# Mutating a minibinder against an ArsR family transcriptional regulator

Target, an ArsR family transcriptional regulator: MPEDLDRVWKALGDETRRSILDFLRDGPRTTTEIVAQFPQLSRFGVMKHIDVLREASLILTREQGRQRINTLNAVPIQQIYERWVSRYEGFWASTLLRIRDDAEPASAPEDPPRSTDPEDP

Starting binder, 81 residues: MSLREILEEAVKTLESMLSPYSQGDKDSDRMIALAEKLEKVDPEHFDEVGGFLEGLFASHDKEEKRKSIRKMKKKLEKALQ

Predicted starting complex, target first:
Amino acid sequence: MPEDLDRVWKALGDETRRSILDFLRDGPRTTTEIVAQFPQLSRFGVMKHIDVLREASLILTREQGRQRINTLNAVPIQQIYERWVSRYEGFWASTLLRIRDDAEPASAPEDPPRSTDPEDP
Amino acid sequence: MSLREILEEAVKTLESMLSPYSQGDKDSDRMIALAEKLEKVDPEHFDEVGGFLEGLFASHDKEEKRKSIRKMKKKLEKALQ
């Protein structure tokens, strides 16, 4: 279990692999479609990234005829969210209330969705 | 790079991949770059190395990967002689 999360973190640590996952959010894609979407990568580079993502269970690959179809598996991402991100939501809510202390505390939103979390630079 | 230089670097990279101190992703990236250079100068060896890389990235078995690496290394060493 912890070993599986380590592989997920390593897989997510690469910008290209995150972009591949974003491309898969809209639906399943063949390996050929992924290669076409990332022209800065060779076919082999794409296959290497797919291998890493598959080993982390972030994608599922199935063969259909002569093609390989890749599908996003969001379960490991949900596991990271539940284990790590949800732990820190209370901290951010407290920080937001201090920033907004010009307003009545009872009228302030206490815990908005993650939409108030700035994207890392 | 000449054909000989490409093959020599490929052998060194395959040897590094078999080492207990393998650099993982860096060795894979180097092999990919060498295969791309090989495509321009020796399409026959490019077909063989490309097939090796495709099998390597499709395999789930570490010992199968290592056996494939050893086999490719020997083939390229023979081509250098």

The binder covers a mostly helical stretch of the target, from S42 to E55. Here the target exposes the greasy side chains of F44 and M47 among the basic R43, K48 and R54 and the acidic D51 and E55. The binder meets this surface mainly with its second and third helices, and K65 reaches over from its fourth.

All structures here are predictions, and every verdict on binding is computed from their interfaces rather than measured. Each mutant is compared with the baseline, the best design up to that point, which is initially the starting binder.

## E36->I

Binder E36, in helix 2, forms a hydrogen bond with S42 in a target loop. With isoleucine there, the design ranks lower, and the mutation is dropped.

The mutant has no reliable pose, so its contacts cannot be read. A branched hydrocarbon may be a poor neighbour for this polar spot, though the lost hydrogen bond need not be the whole explanation.

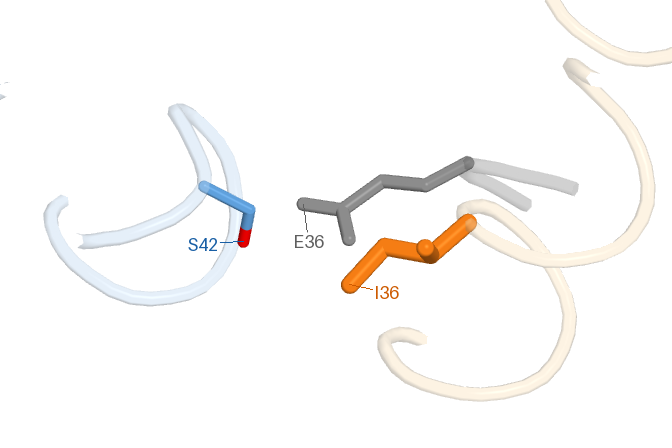
E36->I beside target S42, with the old side chain in gray, the new one in orange and target residues in blue. Here and below, any dashes link polar atoms that lie close in one sampled model; the text counts only contacts that most of the models share.

## I32->L and L53->M

Binder I32, in helix 2, rests against target F44 and K48, while L53 meets F44 from helix 3. The double mutant is predicted to bind worse and is set aside.

The model cannot place it with confidence. Both mutations preserve hydrophobic character, which suggests that shape matters around F44, but their separate effects are unknown.

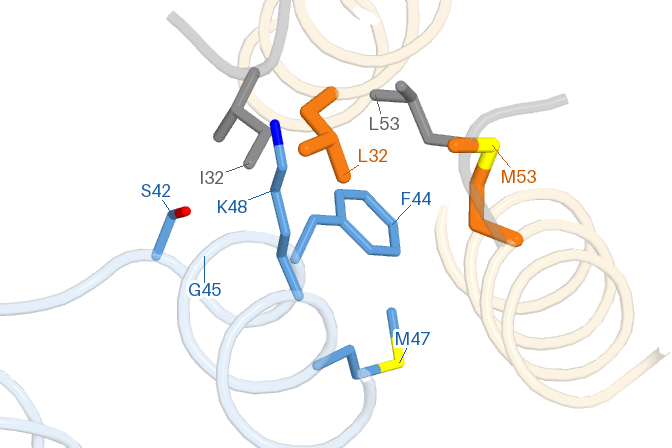
I32->L and L53->M with target S42, F44, G45, M47 and K48.

## E54->M

From helix 3, binder E54 makes a salt bridge with target R43 and lies against F44 and M47. Predicted affinity falls with methionine, so the glutamate stays.

No dependable pose emerges. Methionine could in principle supply the nonpolar contact, but it cannot pair with arginine, making the missing charge a likely cause.

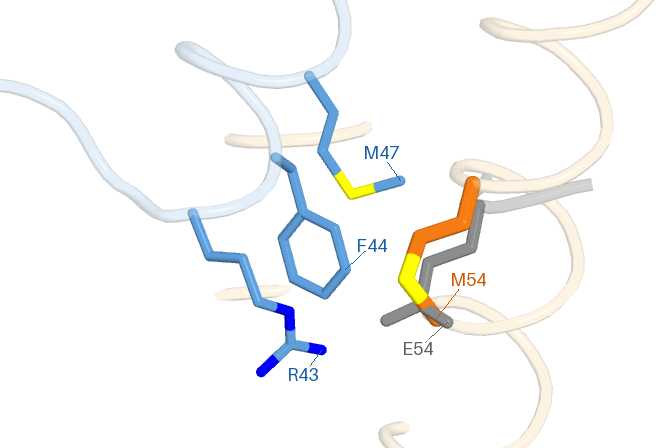
E54->M with target R43, F44 and M47, the two designs superimposed.

## D29->E

Binder D29, in helix 2, pairs with the positive charge of target K48. The glutamate mutant is less likely to bind, by the model, and is not kept.

Its placement on the target is uncertain. Since the charge is unchanged, the extra methylene may carry the carboxylate past its best position or add unhelpful flexibility.

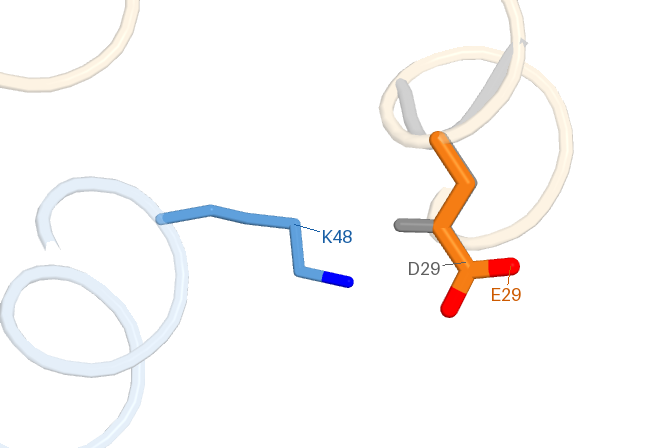
D29->E beside target K48, the two designs superimposed.

## F57->N

Binder F57, in helix 3, lays its ring against target M47, K48 and D51, and its backbone forms a hydrogen bond with R54. Asparagine is predicted to bind more weakly, leaving the baseline unchanged.

The prediction settles on no trustworthy arrangement. A small polar amide probably cannot replace the broad surface that the ring presents to the target helix.

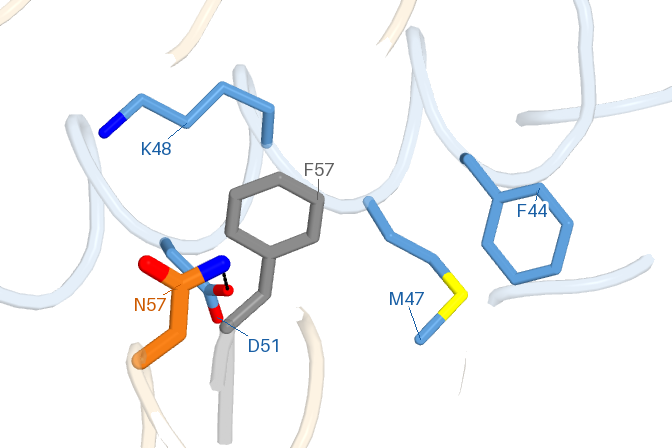
F57->N with target F44, M47, K48 and D51.

## I32->N and S59->K

Binder I32 contacts target F44 and K48, whereas S59, in the loop after helix 3, only grazes D51. Together the mutations rank lower, and neither is retained.

This mutant also lacks a credible pose. Asparagine would put a polar group against the F44 ring, and lysine adds positive charge near an already basic site. Either or both could be responsible.

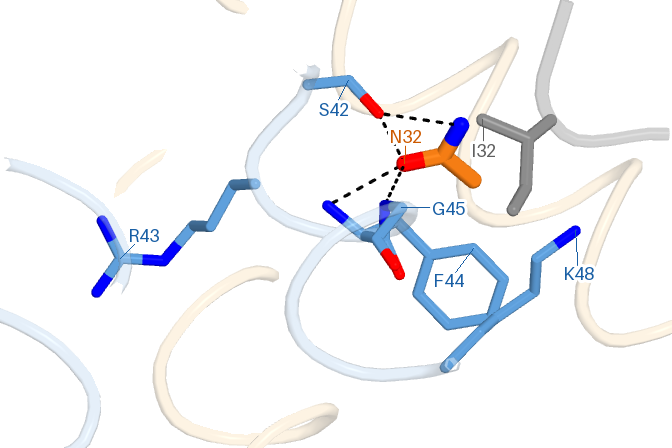
I32->N with target S42, R43, F44, G45 and K48.

## P43->Q

Binder P43 lies in helix 3 and has no consistent contact with the target. The glutamine mutant is predicted to bind better and becomes the baseline.

Q43 makes no lasting contact either, so the interface does not explain the gain. Replacing proline may let helix 3 adopt a more favourable shape, but that is conjecture.

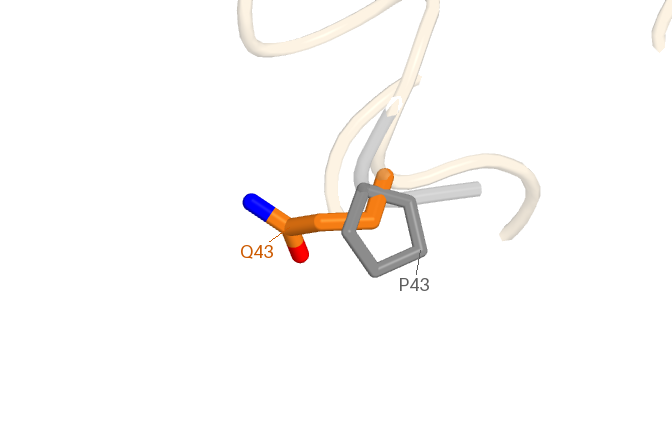
P43->Q, with no target residue close enough to be drawn.

## A35->M

Binder A35, in helix 2, just brushes target F44. Methionine leaves predicted affinity about the same and is not adopted.

M35 does settle against F44, but binder E36 loses its hydrogen bond to target S42. The gain and loss may cancel. This also suggests that the hydrogen bond is dispensable in some settings.

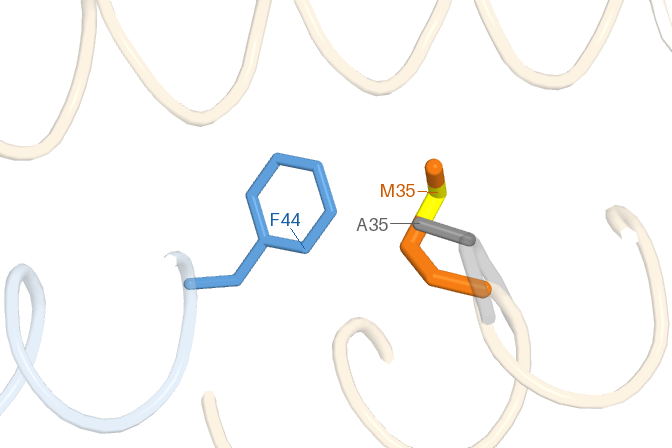
A35->M beside target F44.

## F57->N with Q43 in place

The same mutation now meets a baseline carrying Q43, with binder F57 still against target M47, K48 and D51 and its backbone bonded to R54. This mutant ranks far lower and is discarded.

Once more the pose is unresolved. The loss in both backgrounds supports the inference that the ring is an anchor for the interface.

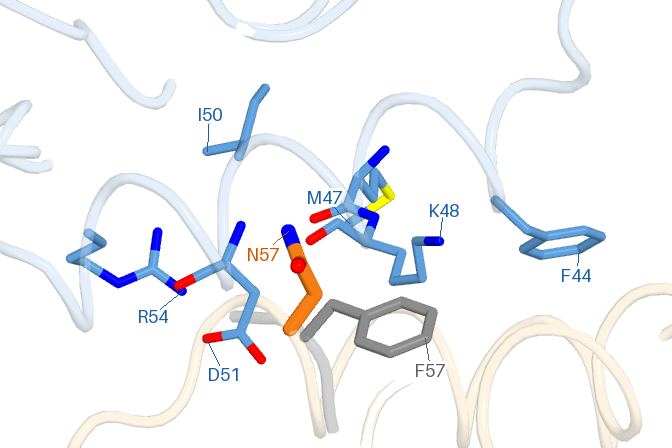
F57->N with target F44, M47, K48, I50, D51 and R54, the two designs superimposed.

## E36->V and E54->Y

Binder E36 bonds to target S42, while E54 pairs with R43 and lies along R43, F44 and M47. Predicted affinity falls sharply when both are replaced, so both glutamates remain.

There is no reliable complex to inspect. The mutant removes negative charge facing a basic surface, and tyrosine adds considerable bulk. The result agrees with the earlier single mutants at these positions, although the loss cannot be divided between the mutations.

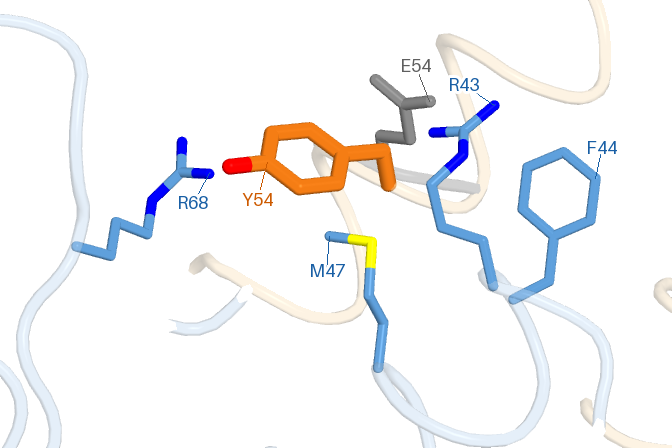
E54->Y with target R43, F44, M47 and R68, the two designs superimposed.

## E48->I and H60->D

Binder E48, in helix 3, does not regularly reach the target, and H60, in the following loop, leans on target R54. The double mutant is predicted to bind more tightly, and both mutations enter the baseline.

D60 forms a salt bridge with R54, while I48 remains out of contact. Offering arginine a carboxylate in place of a mostly neutral histidine is the likelier explanation. Neither mutation is tested alone, however, and I48 could act through the binder's fold.

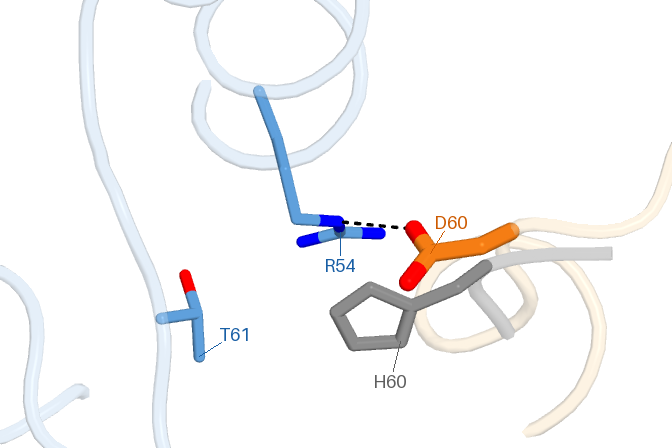
H60->D with target R54 and T61.

## M72->Q

Binder M72 sits in helix 4, without a persistent target contact. The mutant ranks about level with the baseline, which keeps methionine.

Q72 is likewise uninvolved in the interface, which probably explains why the change in polarity matters so little.

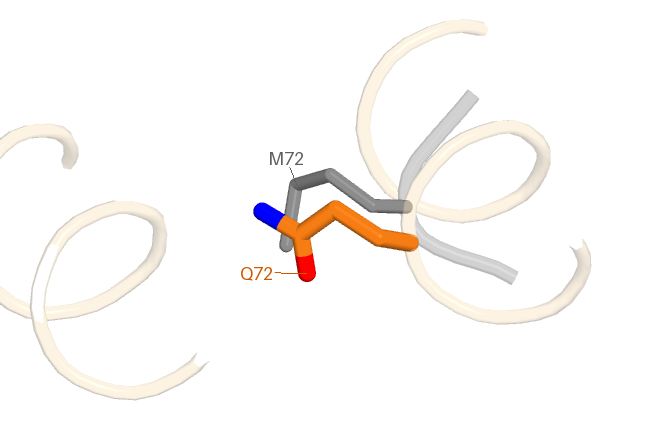
M72->Q, with no target residue near enough to be shown.

## D25->E

Binder D25, in helix 2, makes only glancing contact with target R17 and V52. With glutamate, predicted affinity rises, and the mutation is carried forward.

E25 forms salt bridges with target R17 and K48 and also lies against K48. The added length apparently brings the charge within reach of these partners, outweighing any repulsion from target D14, which is now close. The same substitution ranks lower at binder position 29, where aspartate already reaches K48.

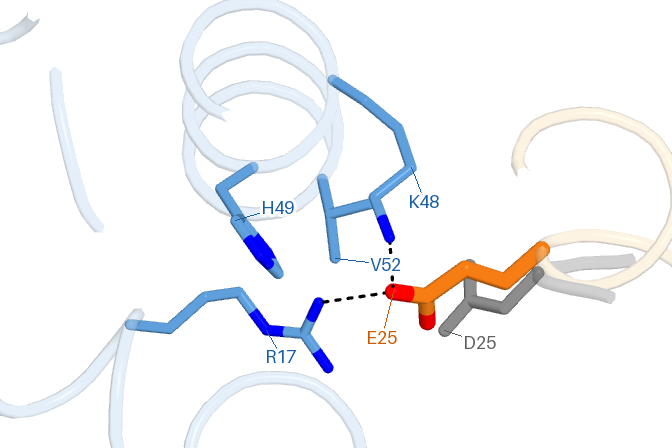
D25->E with target R17, K48, H49 and V52.

## L53->I

Binder L53 sits against the ring of target F44. Its isomer isoleucine is predicted to bind worse, so leucine is retained.

I53 still touches F44, and the contacts alone do not account for the loss. Branching next to the backbone may fit the ring or the binder's helix less well. A preference for leucine's shape would also fit the earlier double mutant containing M53.

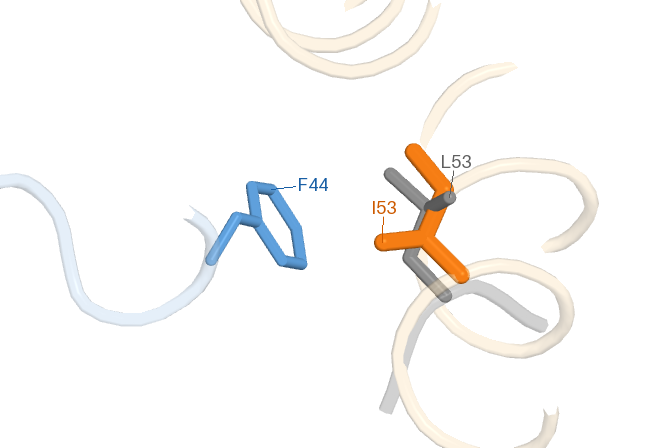
L53->I beside target F44.

## E54->I

Binder E54 continues to pair with target R43 and to contact F44 and M47. The isoleucine mutant is much less likely to bind, by the model, and is rejected.

The binder shifts on the target, and I54 ends up against W92, away from its former partners. Methionine, tyrosine and isoleucine all lack the carboxylate, so the pairing with R43 probably helps hold the original pose.

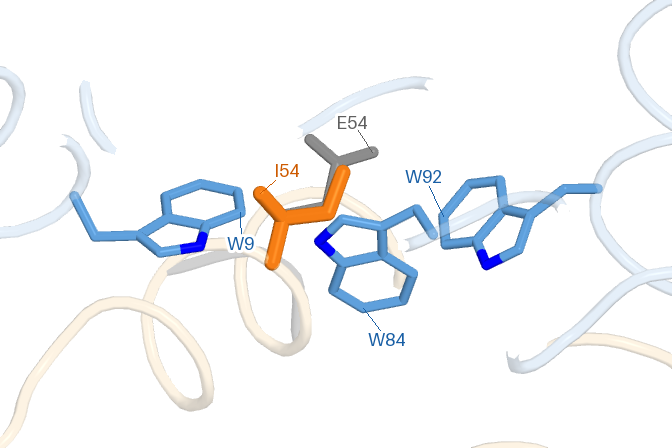
E54->I with target W9, W84 and W92, the two designs superimposed.

## S2->N

Binder S2 lies in the loop at the start of the chain and does not steadily engage the target. Predicted binding is essentially unchanged with asparagine, and serine stays.

N2 finds no regular partner either, as might be expected of a polar exchange outside the interface.

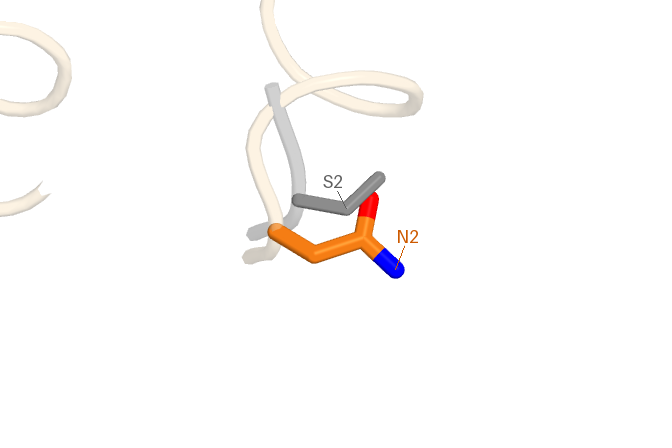
S2->N, with no target residue within drawing range.

## The design with D25->E, P43->Q, E48->I and H60->D

The best design overall: MSLREILEEAVKTLESMLSPYSQGEKDSDRMIALAEKLEKVDQEHFDIVGGFLEGLFASDDKEEKRKSIRKMKKKLEKALQ

It ranks far higher than the starting binder, and its interface is predicted with confidence. The original contacts remain, joined by the salt bridges of E25 and D60. The backbone of binder A58 also forms a hydrogen bond with target R68, while binder K62 lies near the like-charged target R7.

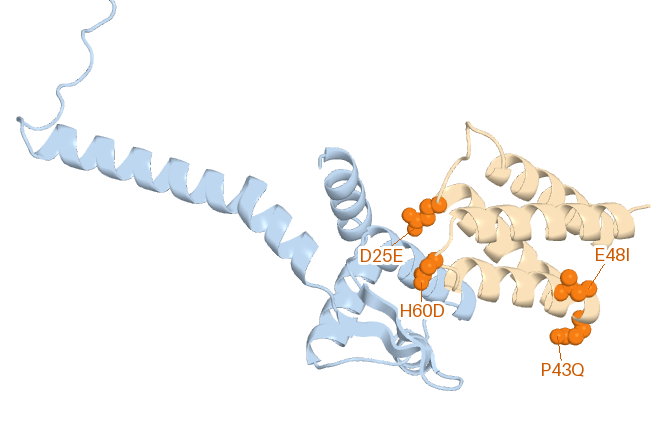
The whole final complex, with the target in pale blue, the binder in pale orange and side chains that differ from the start as orange spheres.

## What the target wants from a binder

The predictions favor a closely fitted hydrophobic centre. Binder F57 supplies an aromatic ring against target M47, K48 and D51, and I32, F46 and L53 gather around target F44. Leucine is preferred to isoleucine at 53. The case for I32 rests on double mutants, and F46 is untested.

Around that centre, the predictions favor acidic side chains of the right length: E54 for target R43, D29 for K48, E25 for R17 and K48, and probably D60 for R54. Glutamate is also preferred at binder position 36, near target S42. Binder K65 complements the target's acidic D51 and E55, though it is never varied. Away from the interface, glutamine is favored over proline at binder position 43.

The changes to avoid, by the model, are a small polar residue at 57, hydrophobic replacements for E36 or E54, and a longer acid at 29. Even conservative swaps near target F44 deserve caution, and extra bulk at binder position 35 brings no net predicted gain.